# Exploring a nanobody interface on an F420-dependent oxidoreductase

The target is a PPOX class F420-dependent oxidoreductase from Nitrososphaerota, possibly one domain of it. The binding site spans strands, loops and helices, and the binder is a 117-residue nanobody.

Target sequence: MEIPPEKKYIALKTFKKNGDGVVTPVWYVKEENSLWVTTRKKTAKVKRIRNNNKVQIAISDFSGNPKGQWFYGIAKIVEGDVAKRAIRLRNKKYGFMSKVVSLFSSSKGDYVVYHIEDEFQDK

Starting nanobody: QVQLVESGGGLVQSGDSLRLSCTASGRSISGMFMGWYRQAPGKRRELVADINPISTTDYADSVKGRFTISRDNTKDTVYLQMNSLKPEDTAVYYCNAFDPEYSESYWGKGTQVTVSS

Here is the predicted structure of the unmutated complex.
């Protein structure tokens, strides 16, 4: 998955039960050949991934407007120390802005962390 | 959930000014990245201006020096001051909000701006 580690946003396409794609922008961390994505737990994206873990990714602006080719991925929810490490990596990458946006979050709900790998890297 | 409502569009002549407003409801915009996009007939939607949670701004080259984005978080409102309008600025203008905590993006329904020569 040729996503640069230094960009700020990816467009994440997740799918409704009827097959329609929904594109949302996300913050991400690139690690080796995979991505980490951290969001608040109560989102429609979590429900969509629970039903269909196939996703598509492209570099984007903050509105989710793609700036490059789409890649195919598999999203898996991770927990425990792995998730805590991914959150630390997100805070390191986004620095002060991660503190600003978390301060204004309307909910102190739990985070969910996705590990996204290439669809064909099942090893 | 966030709903965005744009206002202030209309028909004006070349050289005129307009001020667009985008008011959010549902949640505060204070931690959100806000932007104005536009779509002219037959073209893809393009970013015009954006403003981050600490009011740092950025602009498309075609509007630099003519357009100014600003935010008033106490009114949950984002503005686009458009000066020295040109026929090429004719488009539907859309407000966008991005919340990185929820990885959610919200769009308004748009407001038409038409600039006659």
């Amino acid at each position: 998955m040729e996503i640069p580690p230094e960009k700020k946003y990816i467009a994440l396409k997740t799918f409704k039960k009827n097959g329609d794609g929904v594109v949302t922008p996300v913050w991400y961390v690139k690690e080796e050949n995979s991505l980490w994505v951290t969001t608040r737990k109560k989102t429609a994206k979590v429900k969509r991934i629970r039903n269909n873990n196939k996703v598509q990714i492209a570099i984007s602006d903050f509105s989710g407007n793609p700036k490059g080719q789409w890649f195919y991925g598999i999203a898996k929810i991770v927990e425990g120390d792995v998730a805590k490490r991914a959150i630390r990596l997100r805070n390191k990458k986004y620095g002060f802005m991660s503190k600003v946006v978390s301060l204004f979050s309307s909910s102190k709900g739990d985070y969910v962390v996705y590990h996204i790998e290439d669809e064909f890297q099942d090893k | 959930q966030v709903q965005l409502v744009e206002s202030g569009g209309g028909l004006v002549q070349s050289g005129d000014s307009l001020r667009l407003s985008c008011t959010a409801s549902g949640r505060s915009i204070s931690g959100m990245f806000m932007g104005w996009y536009r779509q002219a007939p037959g073209k893809r939607r393009e970013l015009v201006a954006d403003i981050n949670p600490i009011s740092t701004t950025d602009y498309a080259d075609s509007v630099k020096g003519r357009f100014t984005i600003s935010r008033d978080n106490t009114k949950d409102t984002v503005y686009l001051q458009m000066n020295s309008l040109k026929p090429e600025d004719t488009a539907v203008y859309y407000c966008n909000a991005f919340d990185p905590e929820y990885s959610e993006s919200y769009w308004g329904k748009g407001t038409q701006v038409t600039v006659s020569s």

All structures and outcomes here are computed rather than measured, so real binding may differ. Numbering runs sequentially along each chain, not by an antibody scheme. Each candidate carries mutations in the nanobody and is made from, and compared with, the best design so far.

## 1. S30F, Y102S, S103K

Q: What do S30F in CDR1 and Y102S and S103K in CDR3 do together?

A: The candidate ranks far worse and is dropped. Originally, S30 meets the target's F104, Y102 lies against its R40, T43 and S107, and the S103 backbone hydrogen-bonds to its K45. No reliable complex emerges, so blame is uncertain, though removing a ring and putting lysine near lysine could both hurt.

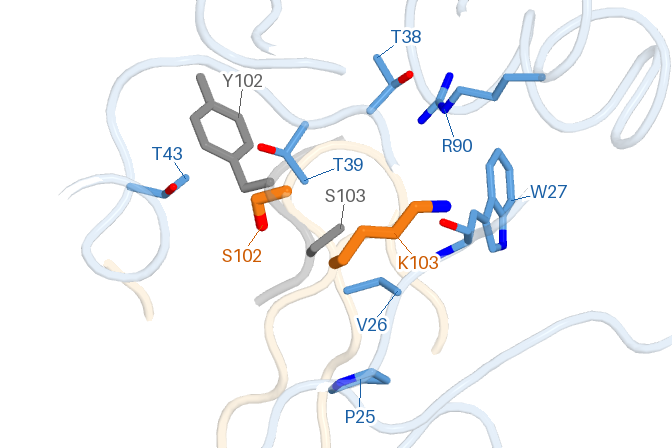
Y102S and S103K are overlaid on the earlier pose near the target's P25, T39 and T43, with old side chains gray, new ones orange and target residues blue. Here and below, any dashes link polar atoms that lie close in one sampled model; the description keeps to bonds found in a majority of the models.

## 2. G35S

Q: How does G35S, which adds a small side chain in CDR1, fare?

A: It is predicted to impair binding, so glycine stays. G35 only grazes the target's F62, whereas serine rests against it, and the binder's N96 gains a hydrogen bond to the target's S63. These added contacts do not explain the decline.

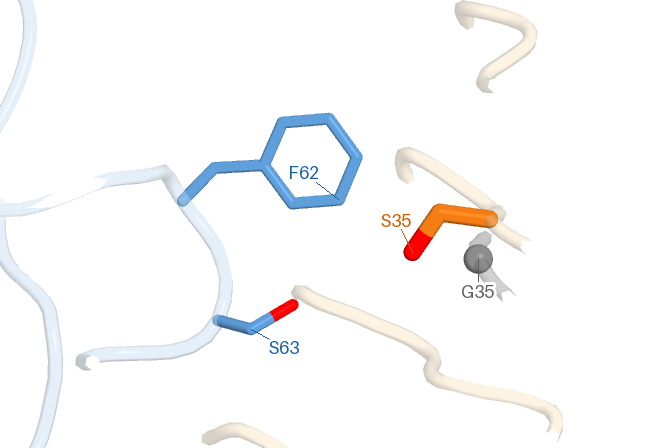
G35S is shown with the target's F62 and S63.

## 3. R27F, S30N, G31D

Q: What follows from making R27F, S30N and G31D in CDR1?

A: Predicted binding is greatly reduced, and the candidate is discarded. R27 had skimmed the target's S106, and S30 and G31 sat by its F104, with G31 also near its V101. Aspartate may suit that hydrophobic patch poorly, but the new placement is too uncertain to tell.

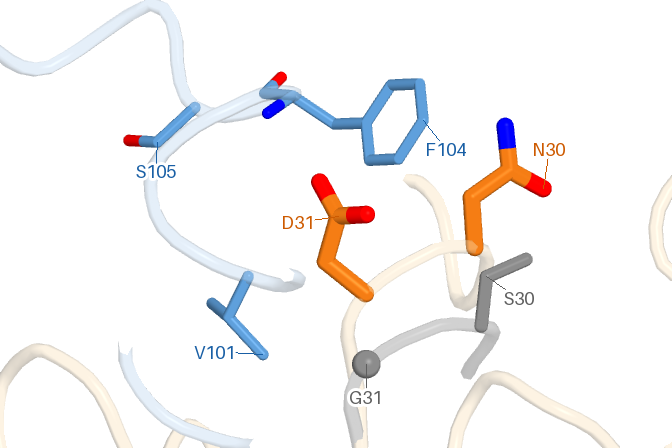
G31D and S30N appear beside the target's V101, F104 and S105.

## 4. R27K, S30D, F33L

Q: How does CDR1 respond to R27K, S30D and F33L?

A: The set is predicted to destabilize the complex severely and is not kept. F33 had nestled against the target's W27, F62 and M97, while R27 and S30 lay by its S106 and F104. Without a dependable new structure, the loss cannot be pinned on any one mutation.

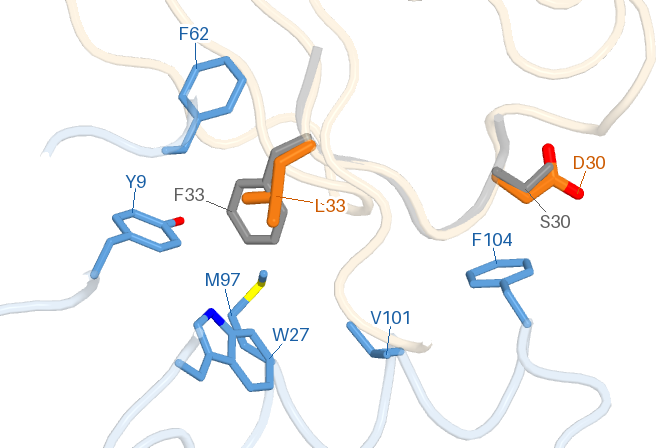
F33L and S30D are drawn with the target's W27, F62, M97 and F104.

## 5. S30T, E101T, S103D

Q: What happens when S30T in CDR1 joins E101T and S103D in CDR3?

A: The result ranks far worse, leaving the starting design in place. E101 had formed salt bridges with the target's R40 and R90 and a hydrogen bond with its Y111. Short, neutral threonine cannot supply that charge pairing. This is a plausible cause, although positions 30 and 103 also change and the binding mode is unresolved.

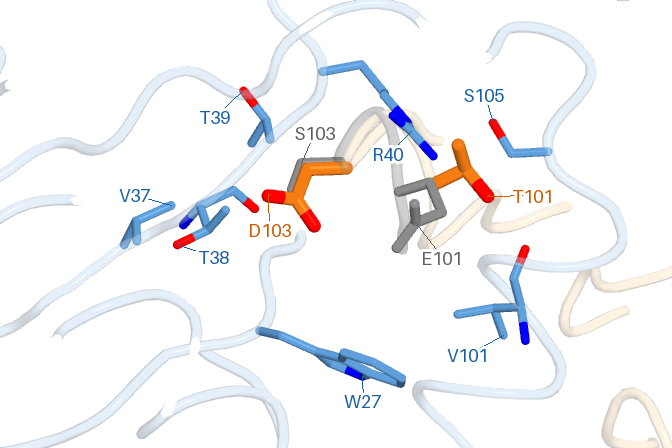
E101T and S103D are overlaid on the earlier pose near the target's T39, R40 and V101.

## 6. D50E, F98W, S105V

Q: What is the effect of D50E in CDR2 with F98W and S105V in CDR3?

A: They are predicted to improve binding, and all three carry forward. W98 keeps phenylalanine's contacts with the target's Y9, P25, W27 and F62, adds V26, and hydrogen-bonds to the P25 backbone, as an indole NH allows. E50 still meets the target's F62, and V105 offers a more hydrophobic surface to its P25. The binder's Y37 and N96 also reach that F62, while its P100 loses a backbone hydrogen bond to the target's R90. Tryptophan is an appealing explanation, but the credit belongs to the set.

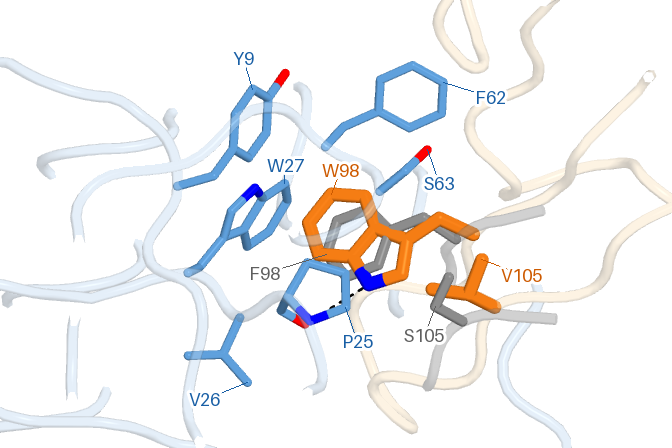
F98W and S105V are shown with the target's Y9, P25, V26, W27 and F62.

## 7. G35R, E101F

Q: Where do G35R in CDR1 and E101F in CDR3 lead?

A: Predicted binding is reduced, so neither is kept. F101 touches the target's R90, V101 and S102 but cannot form glutamate's salt bridges, and R35 only brushes the target's Y9 and P25. The nanobody shifts, bringing its R27 near the target's like-charged R40 and costing its Y37 a hydrogen bond to the target's D61.

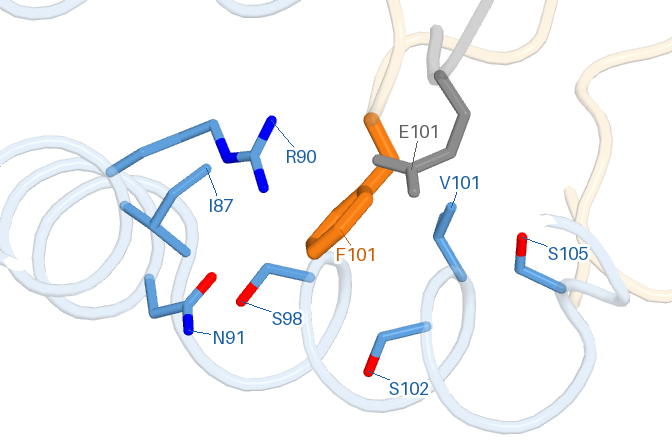
E101F appears with the target's R90, V101 and S102.

## 8. E101M, S103N

Q: How do the CDR3 mutations E101M and S103N fare?

A: This candidate ranks worse and is set aside. Methionine retains contact with the target's V101 and Y111 but forfeits glutamate's salt bridges and hydrogen bonds. N103 finds hydrogen bonds to the target's T39 and T38 backbone, while the binder's Y102 loses contact with the target's T43. The missing negative charge probably outweighs these gains, though it is not tested alone.

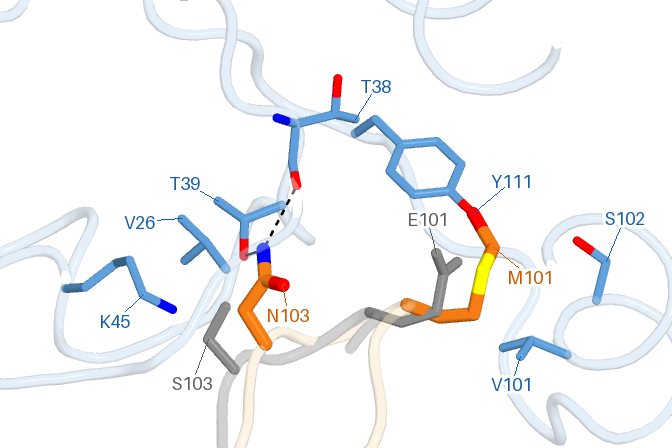
E101M and S103N are drawn with the target's T38, T39, K45, V101 and Y111.

## 9. N96P

Q: What does N96P do at the base of CDR3?

A: It is predicted to stabilize the complex and joins the best design so far. Proline stays against the target's F62 but gives up asparagine's hydrogen bond to its S63. The contacts alone do not explain the gain; perhaps the rigid, nonpolar ring steadies the loop or better suits an aromatic neighbor.

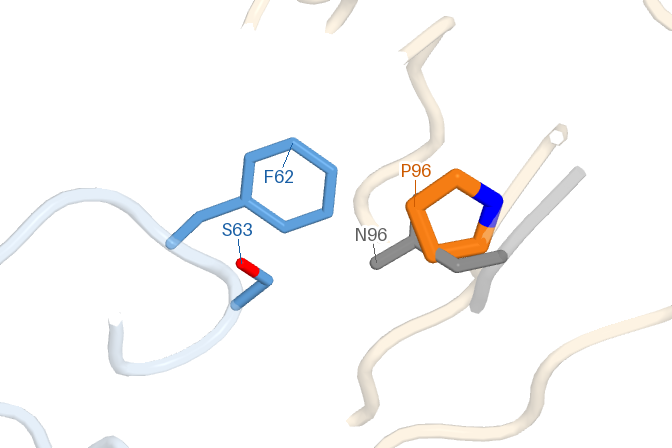
N96P is shown beside the target's F62 and S63.

## 10. G35V, P53A, Y102R

Q: What comes of combining G35V, P53A and Y102R, one in each CDR?

A: The combination ranks far worse and is dropped. G35 had been close to the target's F62, P53 had touched its M97, and Y102 had lain along its R40 and hydrogen-bonded to its S107. Arginine near the target's R40 and K45 could be repelled, but no trustworthy structure is available to check.

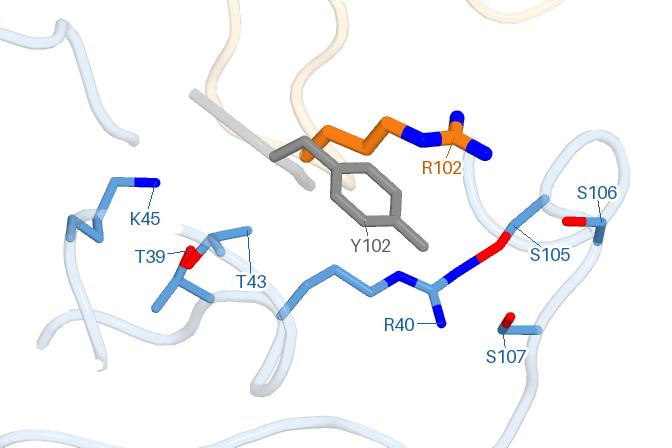
Y102R appears with the target's R40, T43, K45 and S107.

## 11. I54V

Q: What does shortening a CDR2 side chain with I54V do?

A: Predicted binding is essentially unchanged, and isoleucine stays. Valine keeps contact with the target's V100 and trades its M97 for its F96. This hydrophobic helical surface seems to accept either branched side chain.

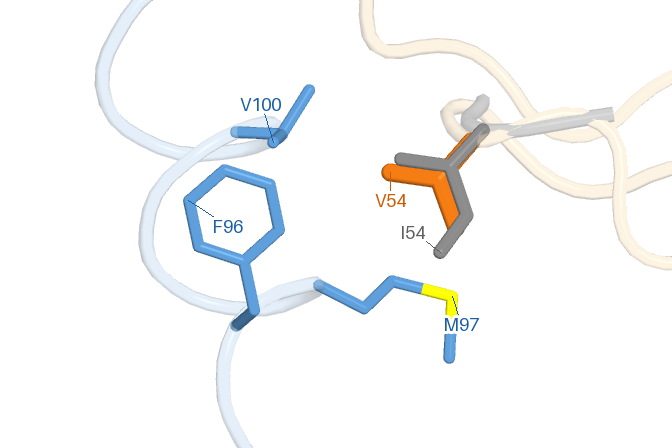
I54V is drawn against the target's F96, M97 and V100.

## 12. E50W, I54L

Q: How does CDR2 respond to E50W and I54L?

A: They are predicted to impair binding sharply, and both are discarded. In the best design so far, E50 hydrogen-bonds to the target's Y9 and touches its F62, while I54 meets its M97 and V100. Bulky tryptophan looks more disruptive than leucine, but an unresolved complex leaves that a guess.

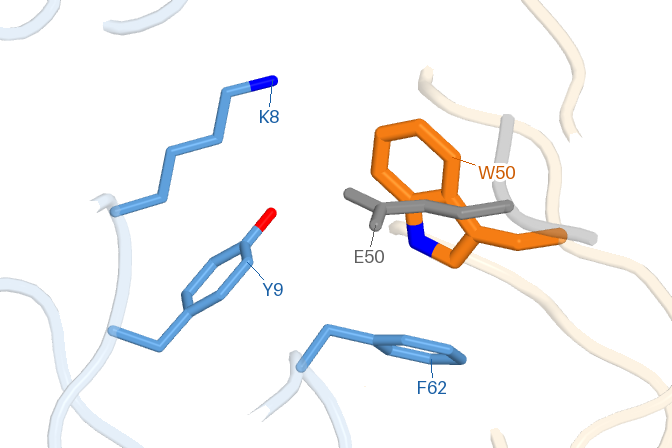
E50W is shown with the target's K8, Y9 and F62.

## 13. S103R

Q: What does S103R do on its own in CDR3?

A: It ranks far worse, so serine stays. S103 hydrogen-bonds to the target's K45 and P25 backbone. Arginine instead bonds to the target's T39 and puts positive charge near its K45. The binder's E101 also loses its salt bridge to the target's R90 and its backbone bonds to T39 and R40. Bulk and repulsion probably disturb the neighboring loop together.

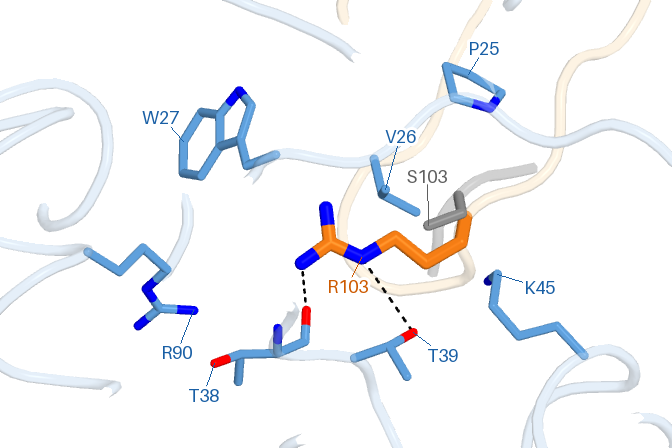
S103R appears with the target's P25, V26, T39, K45 and R90.

## 14. G31M, E50L, P96F

Q: What happens with G31M in CDR1, E50L in CDR2 and P96F in CDR3?

A: Predicted binding falls steeply, and none is retained. G31 had skirted the target's V100, V101 and F104, while E50 and P96 both met its F62. Leucine cannot make glutamate's hydrogen bond to the target's Y9, and the larger residues might crowd the interface. With no convincing bound arrangement, the cause remains open.

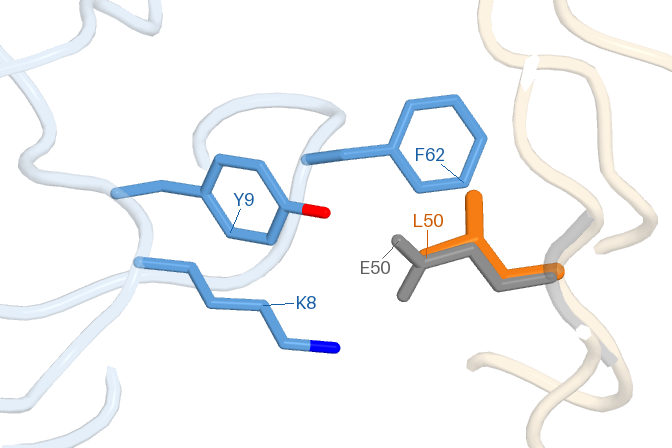
E50L is overlaid on the earlier pose beside the target's K8, Y9 and F62.

## 15. F33M

Q: How does F33M, which swaps a CDR1 ring for a flexible chain, fare?

A: It ranks about the same and is not adopted. Methionine keeps contact with the target's Y9 and F62 but leaves its W27 and M97. A new salt bridge from the binder's E50 to the target's K8 may help compensate. The ring appears dispensable.

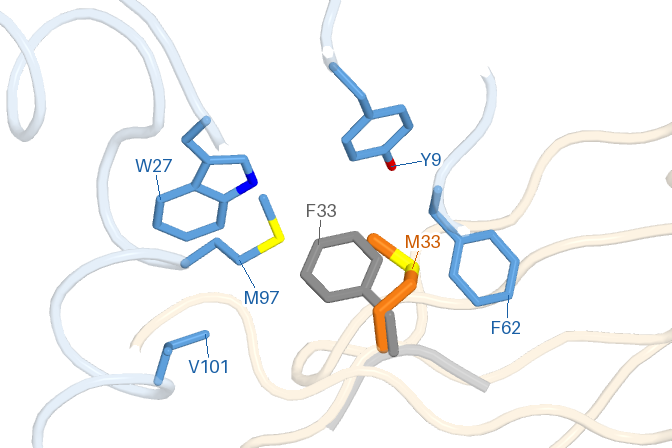
F33M is drawn with the target's Y9, W27, F62 and M97.

## 16. S30R, F33Q

Q: What do S30R and F33Q do together in CDR1?

A: The pair is predicted to improve binding, and both are kept. R30 lies against the target's F104, as serine did, with a longer side chain to offer the ring. Q33 gives up the target's W27 and M97 but still touches its F62 and hydrogen-bonds to its Y9. The binder's D58 gains a salt bridge to the target's K8, and its Y37 a hydrogen bond to the target's S63 backbone. These polar links may explain the gain, though neither mutation is tested alone.

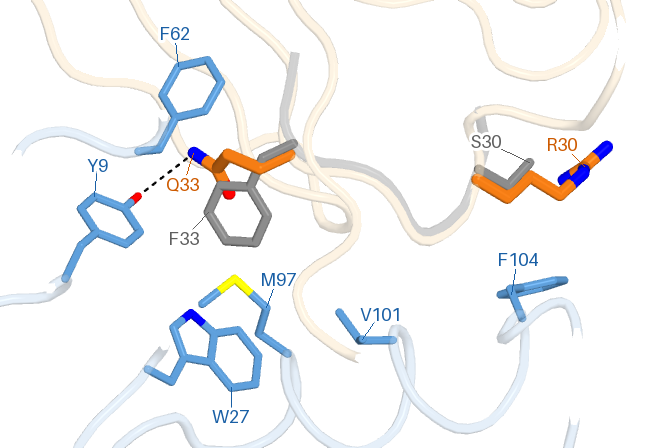
F33Q and S30R are shown with the target's Y9, F62, M97 and F104.

## The final design

The best design overall carries S30R, F33Q, D50E, N96P, F98W and S105V. It ranks far better than the start, and its interface is predicted with confidence.

Final nanobody: QVQLVESGGGLVQSGDSLRLSCTASGRSIRGMQMGWYRQAPGKRRELVAEINPISTTDYADSVKGRFTISRDNTKDTVYLQMNSLKPEDTAVYYCPAWDPEYSEVYWGKGTQVTVSS

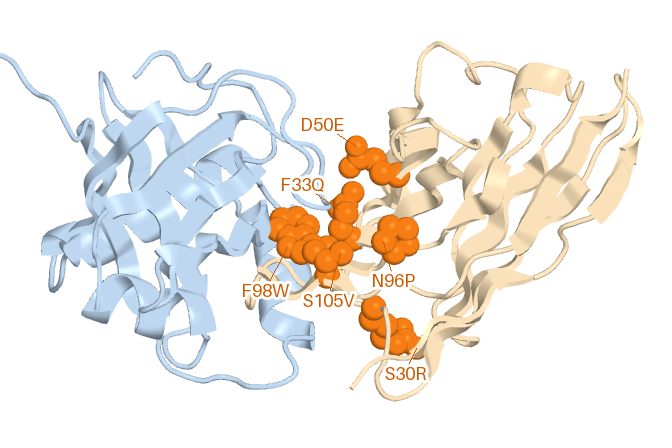
The final complex shows the target in pale blue and the binder in pale orange, with side chains that differ from the start as orange spheres.

## What this target wants

In CDR3, the predictions favor glutamate at 101 between the target's R40 and R90, tyrosine at 102 along its R40 and S107, and small, polar serine at 103 beside its K45. They also favor a large aromatic at 98 against the target's P25 and W27, with proline at 96 by its F62.

Elsewhere, the favored binder offers hydrogen bonds from Q33 and E50 to the target's Y9, and from Y37 to its D61 and S63. Isoleucine or valine at 54 covers the target's V100, and R30 meets its F104. Many of these preferences rest on combined mutations and remain tentative.

The predictions argue against removing the charge at 101, placing a long positive side chain at 103, making 50 hydrophobic or replacing glycine at 35.